# Fitting a minibinder to an acidic site on a DUF2695 protein

The site on this bacterial DUF2695 domain-containing protein poses a mixed chemical problem. Aspartates and glutamates lie among leucines and a methionine on its helices, with histidine and tyrosine in neighbouring loops. A binder has to cover the nonpolar atoms without leaving the carboxylates cut off from both water and polar partners.

Target sequence: MLQEWKKQQKLDFEKSLPMSREYFEGLFDYLDIKLEKGCSHNQKLTIEYLQKYELEEERILSWLRDNGGYCDCEILMNVEEKFY

Starting binder, 93 residues: DEEEVEEEFEELLREAARILARARRTGNPERRRELWRQFQVYYRRLFEVILRREDGPELYERFRPQFNEIWREAKPIYRILKADWRREAREED

A model of the two together, with the target as the first chain:
């Protein structure tokens, strides 16, 4: 029962993704590298990543904020863990 | 009142730093994860104290060194947690 509920939650999360899991994993790696110099506490680096891969910005940035990623460092701190 | 904001920010910053120091010292992954969740709450509140205000951008510039410092302290812990998340995900499969 609990195991089935957790499996369903993971499936629902995957359906909610506004881009592929692989693009998200690439984003997290990009941010990890770029944030060595500090964070501007906005989504600037994420926007650069999305533009690099010609991905849709408004929906993806909104999804990130809805999941606790209001800035580039919060994407690593709050959003990335949801992928595990 | 700007002085009230500074006092609230400084208190939240001290609490956030204490939580990170504990997370750095513990060898227990479950304890570290608990402390990380606590840190996330305090970190978000640092922004809320400052950036919800009309003068938020100016206040942020004043406290930018402190935001950068706390992020530098958090990064090593984030790296450890990421390794834990990856290991645990493999074990569930």
């Amino acid at each position: 029962m609990l195991q089935e509920w957790k499996k369903q939650q993971k499936l629902d999360f995957e359906k909610s993704l506004p881009m592929s899991r692989e693009y998200f994993e690439g984003l997290f790696d990009y941010l990890d590298i770029k944030l060595e110099k500090g964070c501007s506490h906005n989504q600037k680096l994420t926007i650069e990543y999305l533009q690099k891969y010609e991905l849709e910005e408004e929906r993806i940035l909104s999804w990130l904020r809805d999941n606790g990623g209001y800035c580039d460092c919060e994407i690593l701190m709050n959003v990335e863990e949801k992928f595990y | 009142d700007e002085e009230e904001v500074e006092e609230e920010f400084e208190e939240l910053l001290r609490e956030a730093a204490r939580i990170l120091a504990r997370a750095r010292r513990t060898g227990n992954p479950e304890r570290r994860r608990e402390l990380w969740r606590q840190f996330q709450v305090y970190y978000r509140r640092l922004f809320e104290v400052i950036l919800r205000r009309e003068d938020g951008p100016e206040l942020y510039e004043r406290f930018r060194p402190q935001f950068n410092e706390i992020w530098r302290e958090a990064k090593p812990i984030y790296r450890i947690l990421k390794a834990d998340w990856r290991r645990e995900a493999r074990e569930e499969d």

Structures and outcomes here are computed rather than measured, each effect reflecting how a model rates the predicted interface. Every mutant is compared with the baseline, the best design up to that point.

## Mutant 1: K75Y

K75Y, in the binder's third helix, comes out ahead in the prediction and becomes the baseline. Lys75 forms a salt bridge with target Glu36 and a hydrogen bond to the Leu35 backbone. Tyrosine gives up both, but still rests against Glu36 and hydrogen-bonds to target Asp32. Elsewhere, binder Asn68 gains a hydrogen bond to target His41, and binder Lys82 pairs with Asp32. A ring with a polar tip may suit this spot better than a flexible charge.

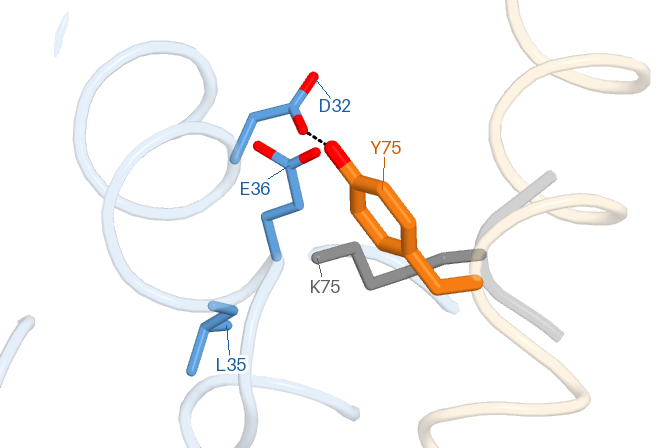
K75Y beside target Asp32, Leu35 and Glu36, with the old side chain gray, the new one orange and target residues blue. The close-ups each come from a single predicted structure, whose polar contacts are dashed; a bond that most other predictions lack is treated as absent in the text.

## Mutant 2: Y43F

Y43F, in the second helix, leaves the ranking about level, so the baseline stays. Removing the hydroxyl costs a hydrogen bond to target His41, while the ring still lies against Cys73, Glu74 and Met77. That bond appears dispensable here.

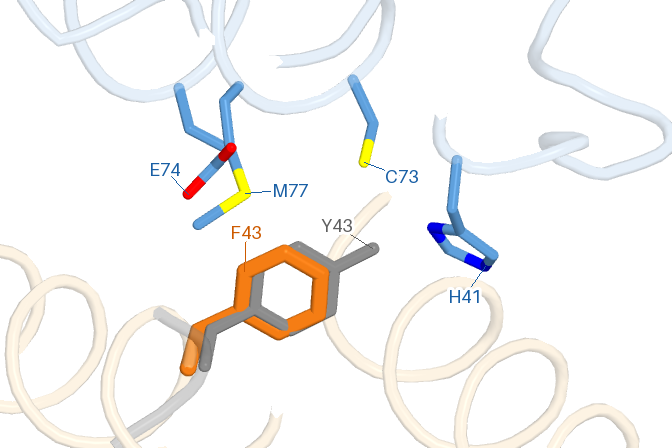
Y43F with target His41, Cys73, Glu74 and Met77.

## Mutant 3: E92Q

The prediction is essentially unchanged by E92Q, and it is not adopted. Binder Glu92 forms a salt bridge with target Lys10, whereas neutral glutamine finds no lasting partner. An ion pair so near the chain's end is probably exposed to water and worth little.

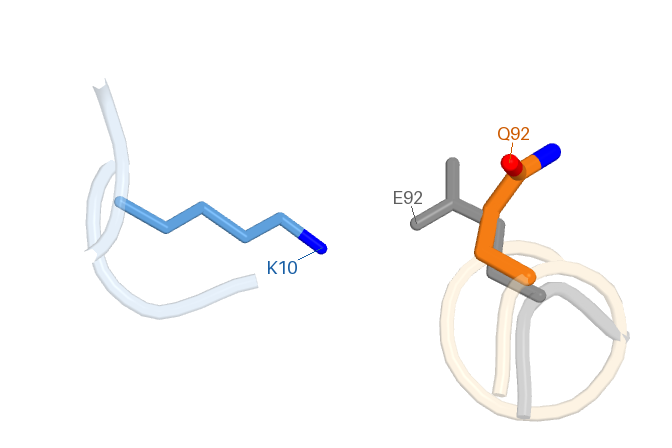
E92Q and target Lys10.

## Mutant 4: Y78E

Y78E brings a large predicted loss and is dropped. Tyr78, in the binder's third helix, covers target Leu76 and Glu80 and hydrogen-bonds to the latter. With glutamate, the model cannot place the binder reliably, so no new contacts can be read. Losing the ring and bringing one carboxylate up to another are both likely costs.

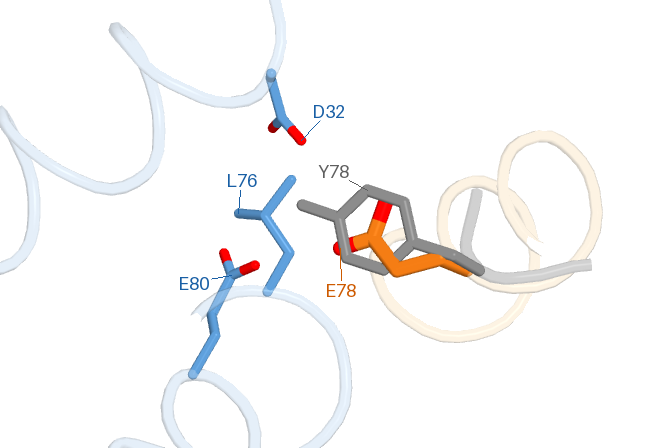
Y78E with target Asp32, Leu76 and Glu80.

## Mutant 5: R79F

R79F ranks lower, and arginine stays. In this baseline, binder Arg79 only grazes target Asp32, while phenylalanine settles against it. Binder Tyr75 and Tyr78 pick up contacts nearby, but farther away binder Tyr60 and Asn68 lose hydrogen bonds to the target's Ser40 and His41, and Arg44 leaves target Glu74. A nonpolar ring is plausibly a poor neighbour for aspartate, despite the closer fit.

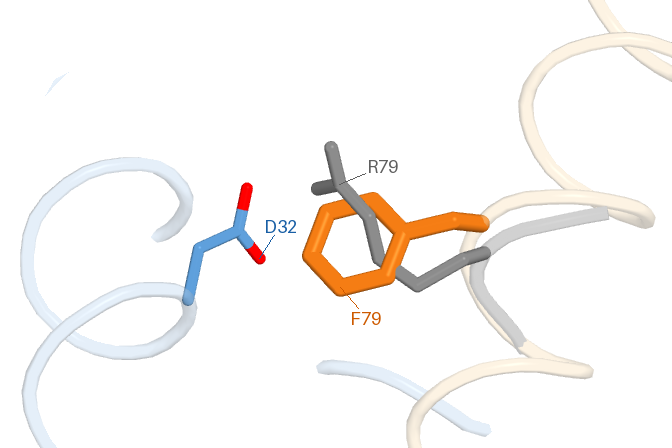
R79F next to target Asp32.

## Mutant 6: K82D

With K82D the design falls far behind in the prediction and is set aside. Lys82, in the binder's third helix, bridges target Asp32 and Glu80. The aspartate version yields no dependable docked structure, probably because a negative charge between two acids turns attraction into repulsion.

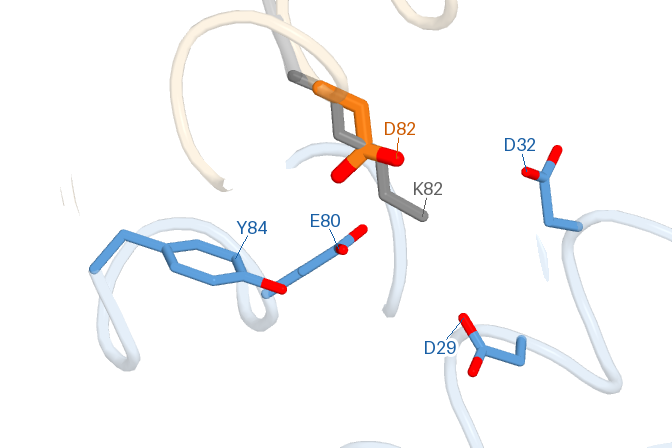
K82D with target Asp29, Asp32, Glu80 and Tyr84.

## Mutant 7: F47L and Y60K

Together, F47L and Y60K give a predicted gain, and both join K75Y in the baseline. Both original rings lean on target His41, and Tyr60 also hydrogen-bonds to the Ser40 backbone. Their replacements face a different patch: Leu47 lies against target Tyr70 and Glu74, and Lys60 forms a salt bridge with Glu74.

The neighbours adjust too. Binder Tyr43 hydrogen-bonds to Glu74, Leu51 meets Tyr70, and Arg64 takes over the bond to Ser40, while binder Trp36 and Gln40 lose hydrogen bonds to target Met77 and Asn78, respectively. Leucines against a ring and an amine beside an acid make chemical sense, but neither change can be credited alone.

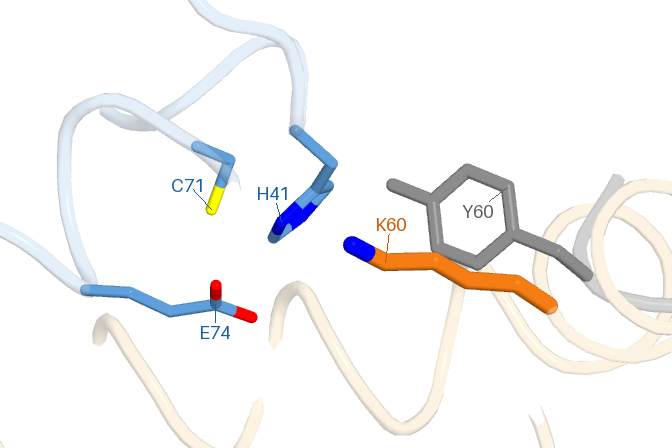
Y60K with target His41, Cys71 and Glu74, the old binder overlaid on the new pose.

## Mutant 8: Q40K and R79K

The pair Q40K and R79K comes out behind in the prediction and is not kept. Gln40, in the binder's second helix, hydrogen-bonds to target Glu81 and the Met77 backbone. Lysine makes a salt bridge with Glu81 but loses the backbone bond, and binder Arg37 loses its own bridge to Glu81. Lys79 retains the salt bridge that Arg79 now makes with target Asp32. The visible disruption centres on position 40, though either change may contribute.

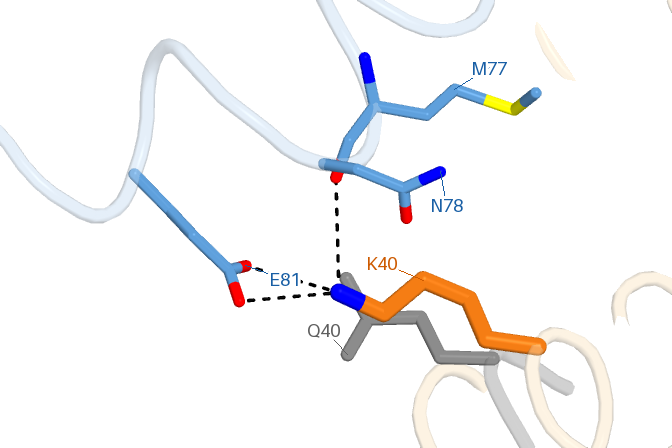
Q40K with target Met77, Asn78 and Glu81.

## Mutant 9: P76V

A predicted loss follows P76V, so proline remains. Neither side chain at this third-helix position keeps contact with the target. Even so, binder Arg37 and Gln40 let go of target Glu81, and Tyr43 loses its bond to Glu74, while binder Trp36 and Gln40 gain bonds to Met77 and Asn78. Proline may shape the helix in a way that positions the rest of the interface.

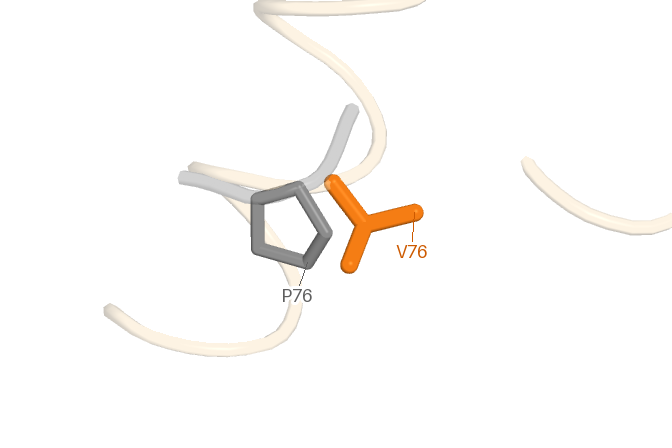
P76V, with no target residue close enough to be drawn.

## Mutant 10: Q40K and I50V

Combining Q40K with I50V ranks far lower, and the baseline stands. Lys40 touches target Met77 and pairs with Glu81, again without the backbone bond or binder Arg37's salt bridge. Position 50 has no persistent target contact with either residue, yet binder Leu47 and Leu51 both leave target Tyr70. The smaller valine might loosen the second helix's support, but its share of the loss is unknown.

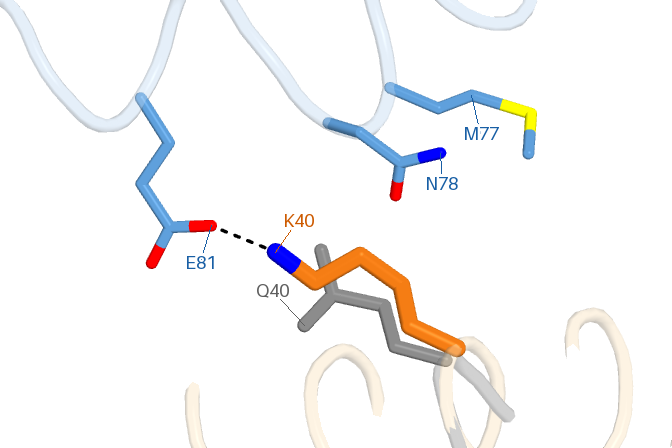
Q40K, made alongside I50V, with target Met77, Asn78 and Glu81.

## Mutant 11: Q40K and N68Q

Q40K with N68Q shows a large predicted loss and is discarded. This time Lys40 keeps the bond to the target's Met77 backbone and also engages Asn78 and Glu81. The longer Gln68 loses asparagine's hydrogen bond to target His41. Binder Tyr43 swaps its bond from Glu74 to His41, Leu47 leaves target Tyr70, and Arg37 again loses Glu81. A well-connected lysine is not enough in this combination.

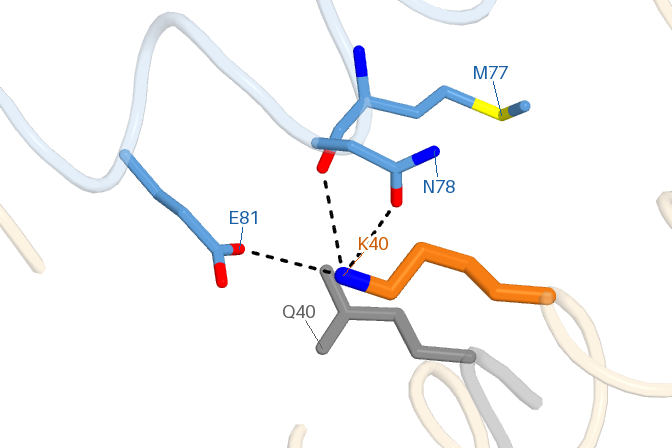
Q40K, made alongside N68Q, with target Met77, Asn78 and Glu81.

## Mutant 12: W71Y

W71Y comes out behind in the prediction, leaving tryptophan in place. From the binder's third helix, Trp71 spans target Leu35, Gly38, Cys73, Leu76 and Met77. Tyrosine preserves the hydrogen bond to the Leu35 backbone but no longer reaches Leu76 or Met77. The single ring seems too small for this hydrophobic patch.

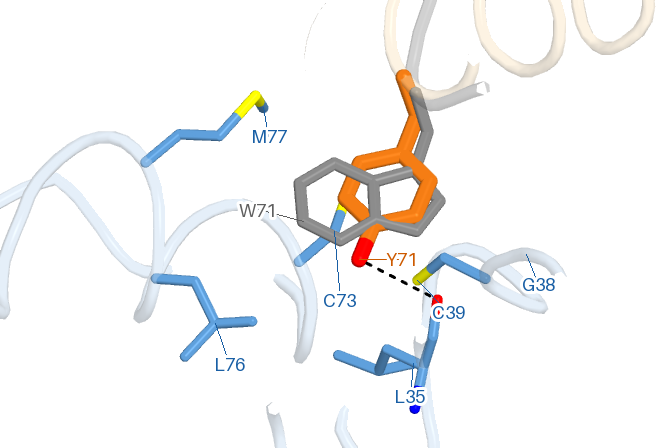
W71Y among target Leu35, Gly38, Cys73, Leu76 and Met77.

## Mutant 13: Y75W

Y75W ranks lower and is not carried forward. Binder Tyr75 hydrogen-bonds to both the side chain and backbone of target Asp32. Tryptophan lies against Asp32, Leu35 and Glu36 but makes neither bond, and binder Arg79 no longer rests on Asp32. Since tyrosine outranks both lysine and tryptophan, its hydroxyl's bonding to Asp32 probably matters more than bulk.

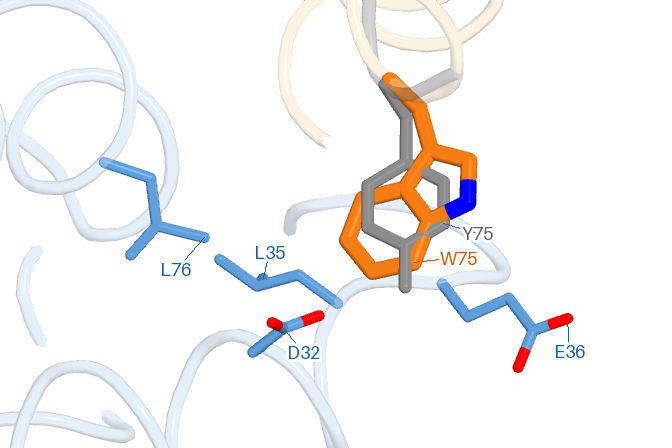
Y75W with target Asp32, Leu35, Glu36 and Leu76.

## Mutant 14: F67N and R86H

F67N plus R86H, both in the third helix, falls far behind in the prediction and is dropped. Asn67 still touches target His41, though with a smaller, polar side chain. His86 keeps arginine's contacts with target Tyr84 but not its salt bridge to Asp29. Both binder leucines, 47 and 51, also leave target Tyr70. The missing ring, the missing charge or both could be responsible.

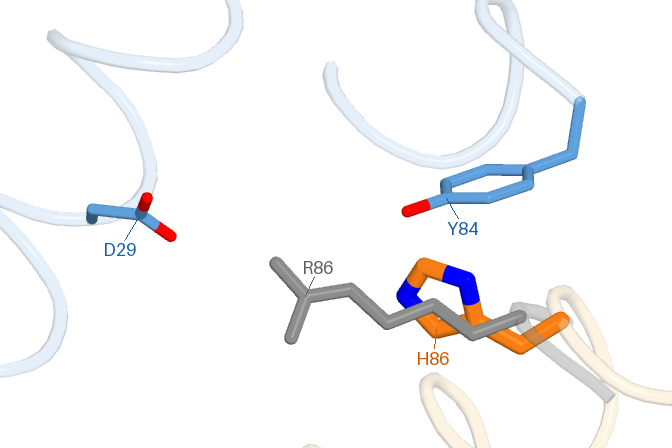
R86H with target Asp29 and Tyr84.

## Mutant 15: R37K and K60H

The predicted loss from R37K with K60H is large, and neither is kept. Binder Lys37 preserves the salt bridge to target Glu81. His60, shorter than lysine and mostly neutral, gives up the bridge to target Glu74 and only brushes His41. That lost ion pair is the likelier cause, although the changes are not tested separately.

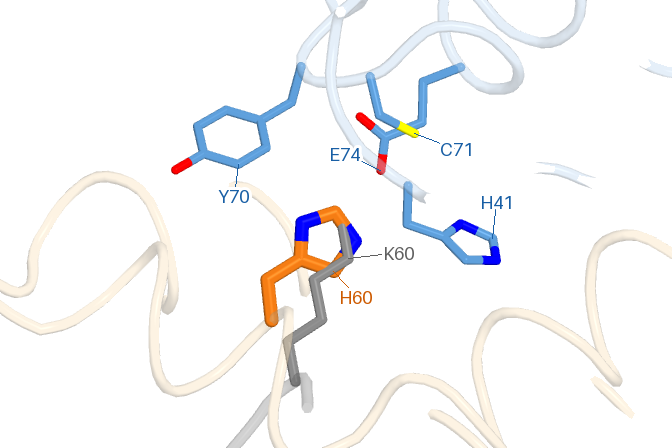
K60H with target His41, Tyr70, Cys71 and Glu74.

## Mutant 16: Q40R

Q40R on its own ranks far lower, so glutamine stays. Arginine keeps the hydrogen bond to the target's Met77 backbone and turns the Glu81 bond into a salt bridge. These contacts do not explain the loss. Every mutant with lysine here also trails, which suggests that a long, positive side chain fits poorly, perhaps so close to binder Arg37.

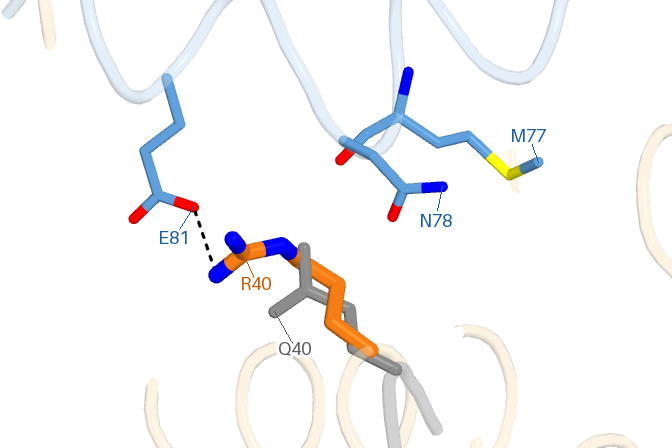
Q40R with target Met77, Asn78 and Glu81.

## Mutant 17: F39V and K82A

F39V with K82A produces a large predicted loss, and the baseline holds. Binder Phe39 rests on target Met77, which valine scarcely reaches. Ala82 abandons lysine's salt bridges to target Asp29, Asp32 and Glu80, and a new bridge from binder Arg86 to Glu80 does not make up the difference. The result agrees with K82D, though the smaller residue at 39 may share the blame.

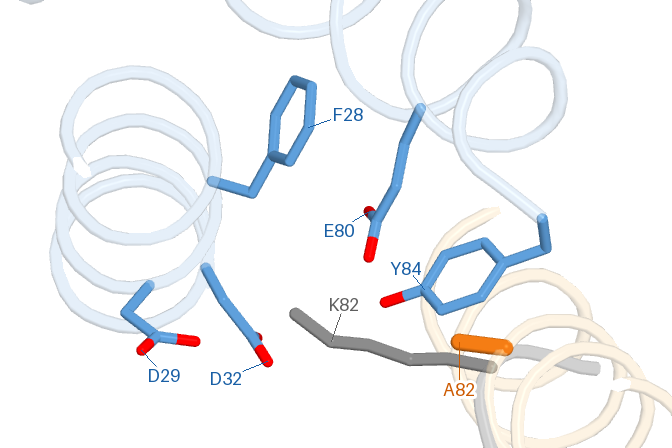
K82A with target Phe28, Asp29, Asp32, Glu80 and Tyr84.

## The final design

The best design is mutant 7, carrying F47L, Y60K and K75Y. It ranks far higher than the starting binder, and its interface is predicted with confidence.

Final sequence: DEEEVEEEFEELLREAARILARARRTGNPERRRELWRQFQVYYRRLLEVILRREDGPELKERFRPQFNEIWREAYPIYRILKADWRREAREED

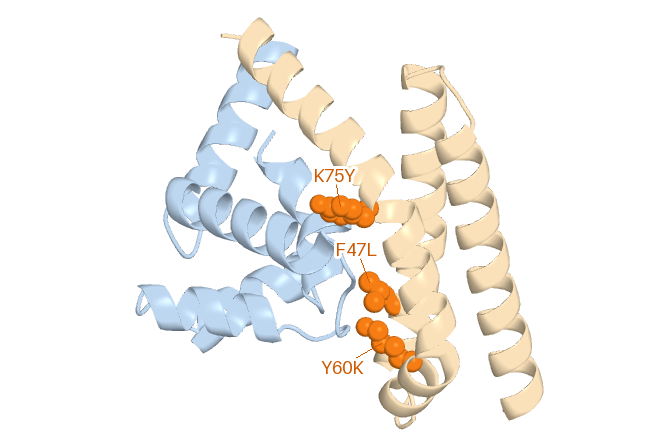
The final complex, with the target pale blue, the binder pale orange and side chains that differ from the start as orange spheres.

## What this target wants from a binder

The predictions favor large aromatic side chains over the target's nonpolar centre. Binder Trp71 reaches across Leu35, Leu76 and Met77, with Trp36, Phe39 and a ring at 43 also covering Met77. Binder Tyr75 and Tyr78 combine packing with hydrogen bonds to target Asp32 and Glu80, respectively.

Around that centre, the predictions favor well-placed positive charges: binder Lys82 among target Asp29, Asp32 and Glu80, Arg79 beside Asp32, and Lys60 at Glu74, the last supported together with Leu47 against target Tyr70. Binder position 40 does best as neutral glutamine, even though it faces an acid, and Pro76 is worth keeping despite lying off the interface.

The changes to avoid are acids at binder positions 78 and 82, arginine and probably lysine at 40, phenylalanine at 79, a smaller ring at 71 and a larger one at 75. The hydroxyl at 43 and the charge at 92 look optional in the baseline where they are tested.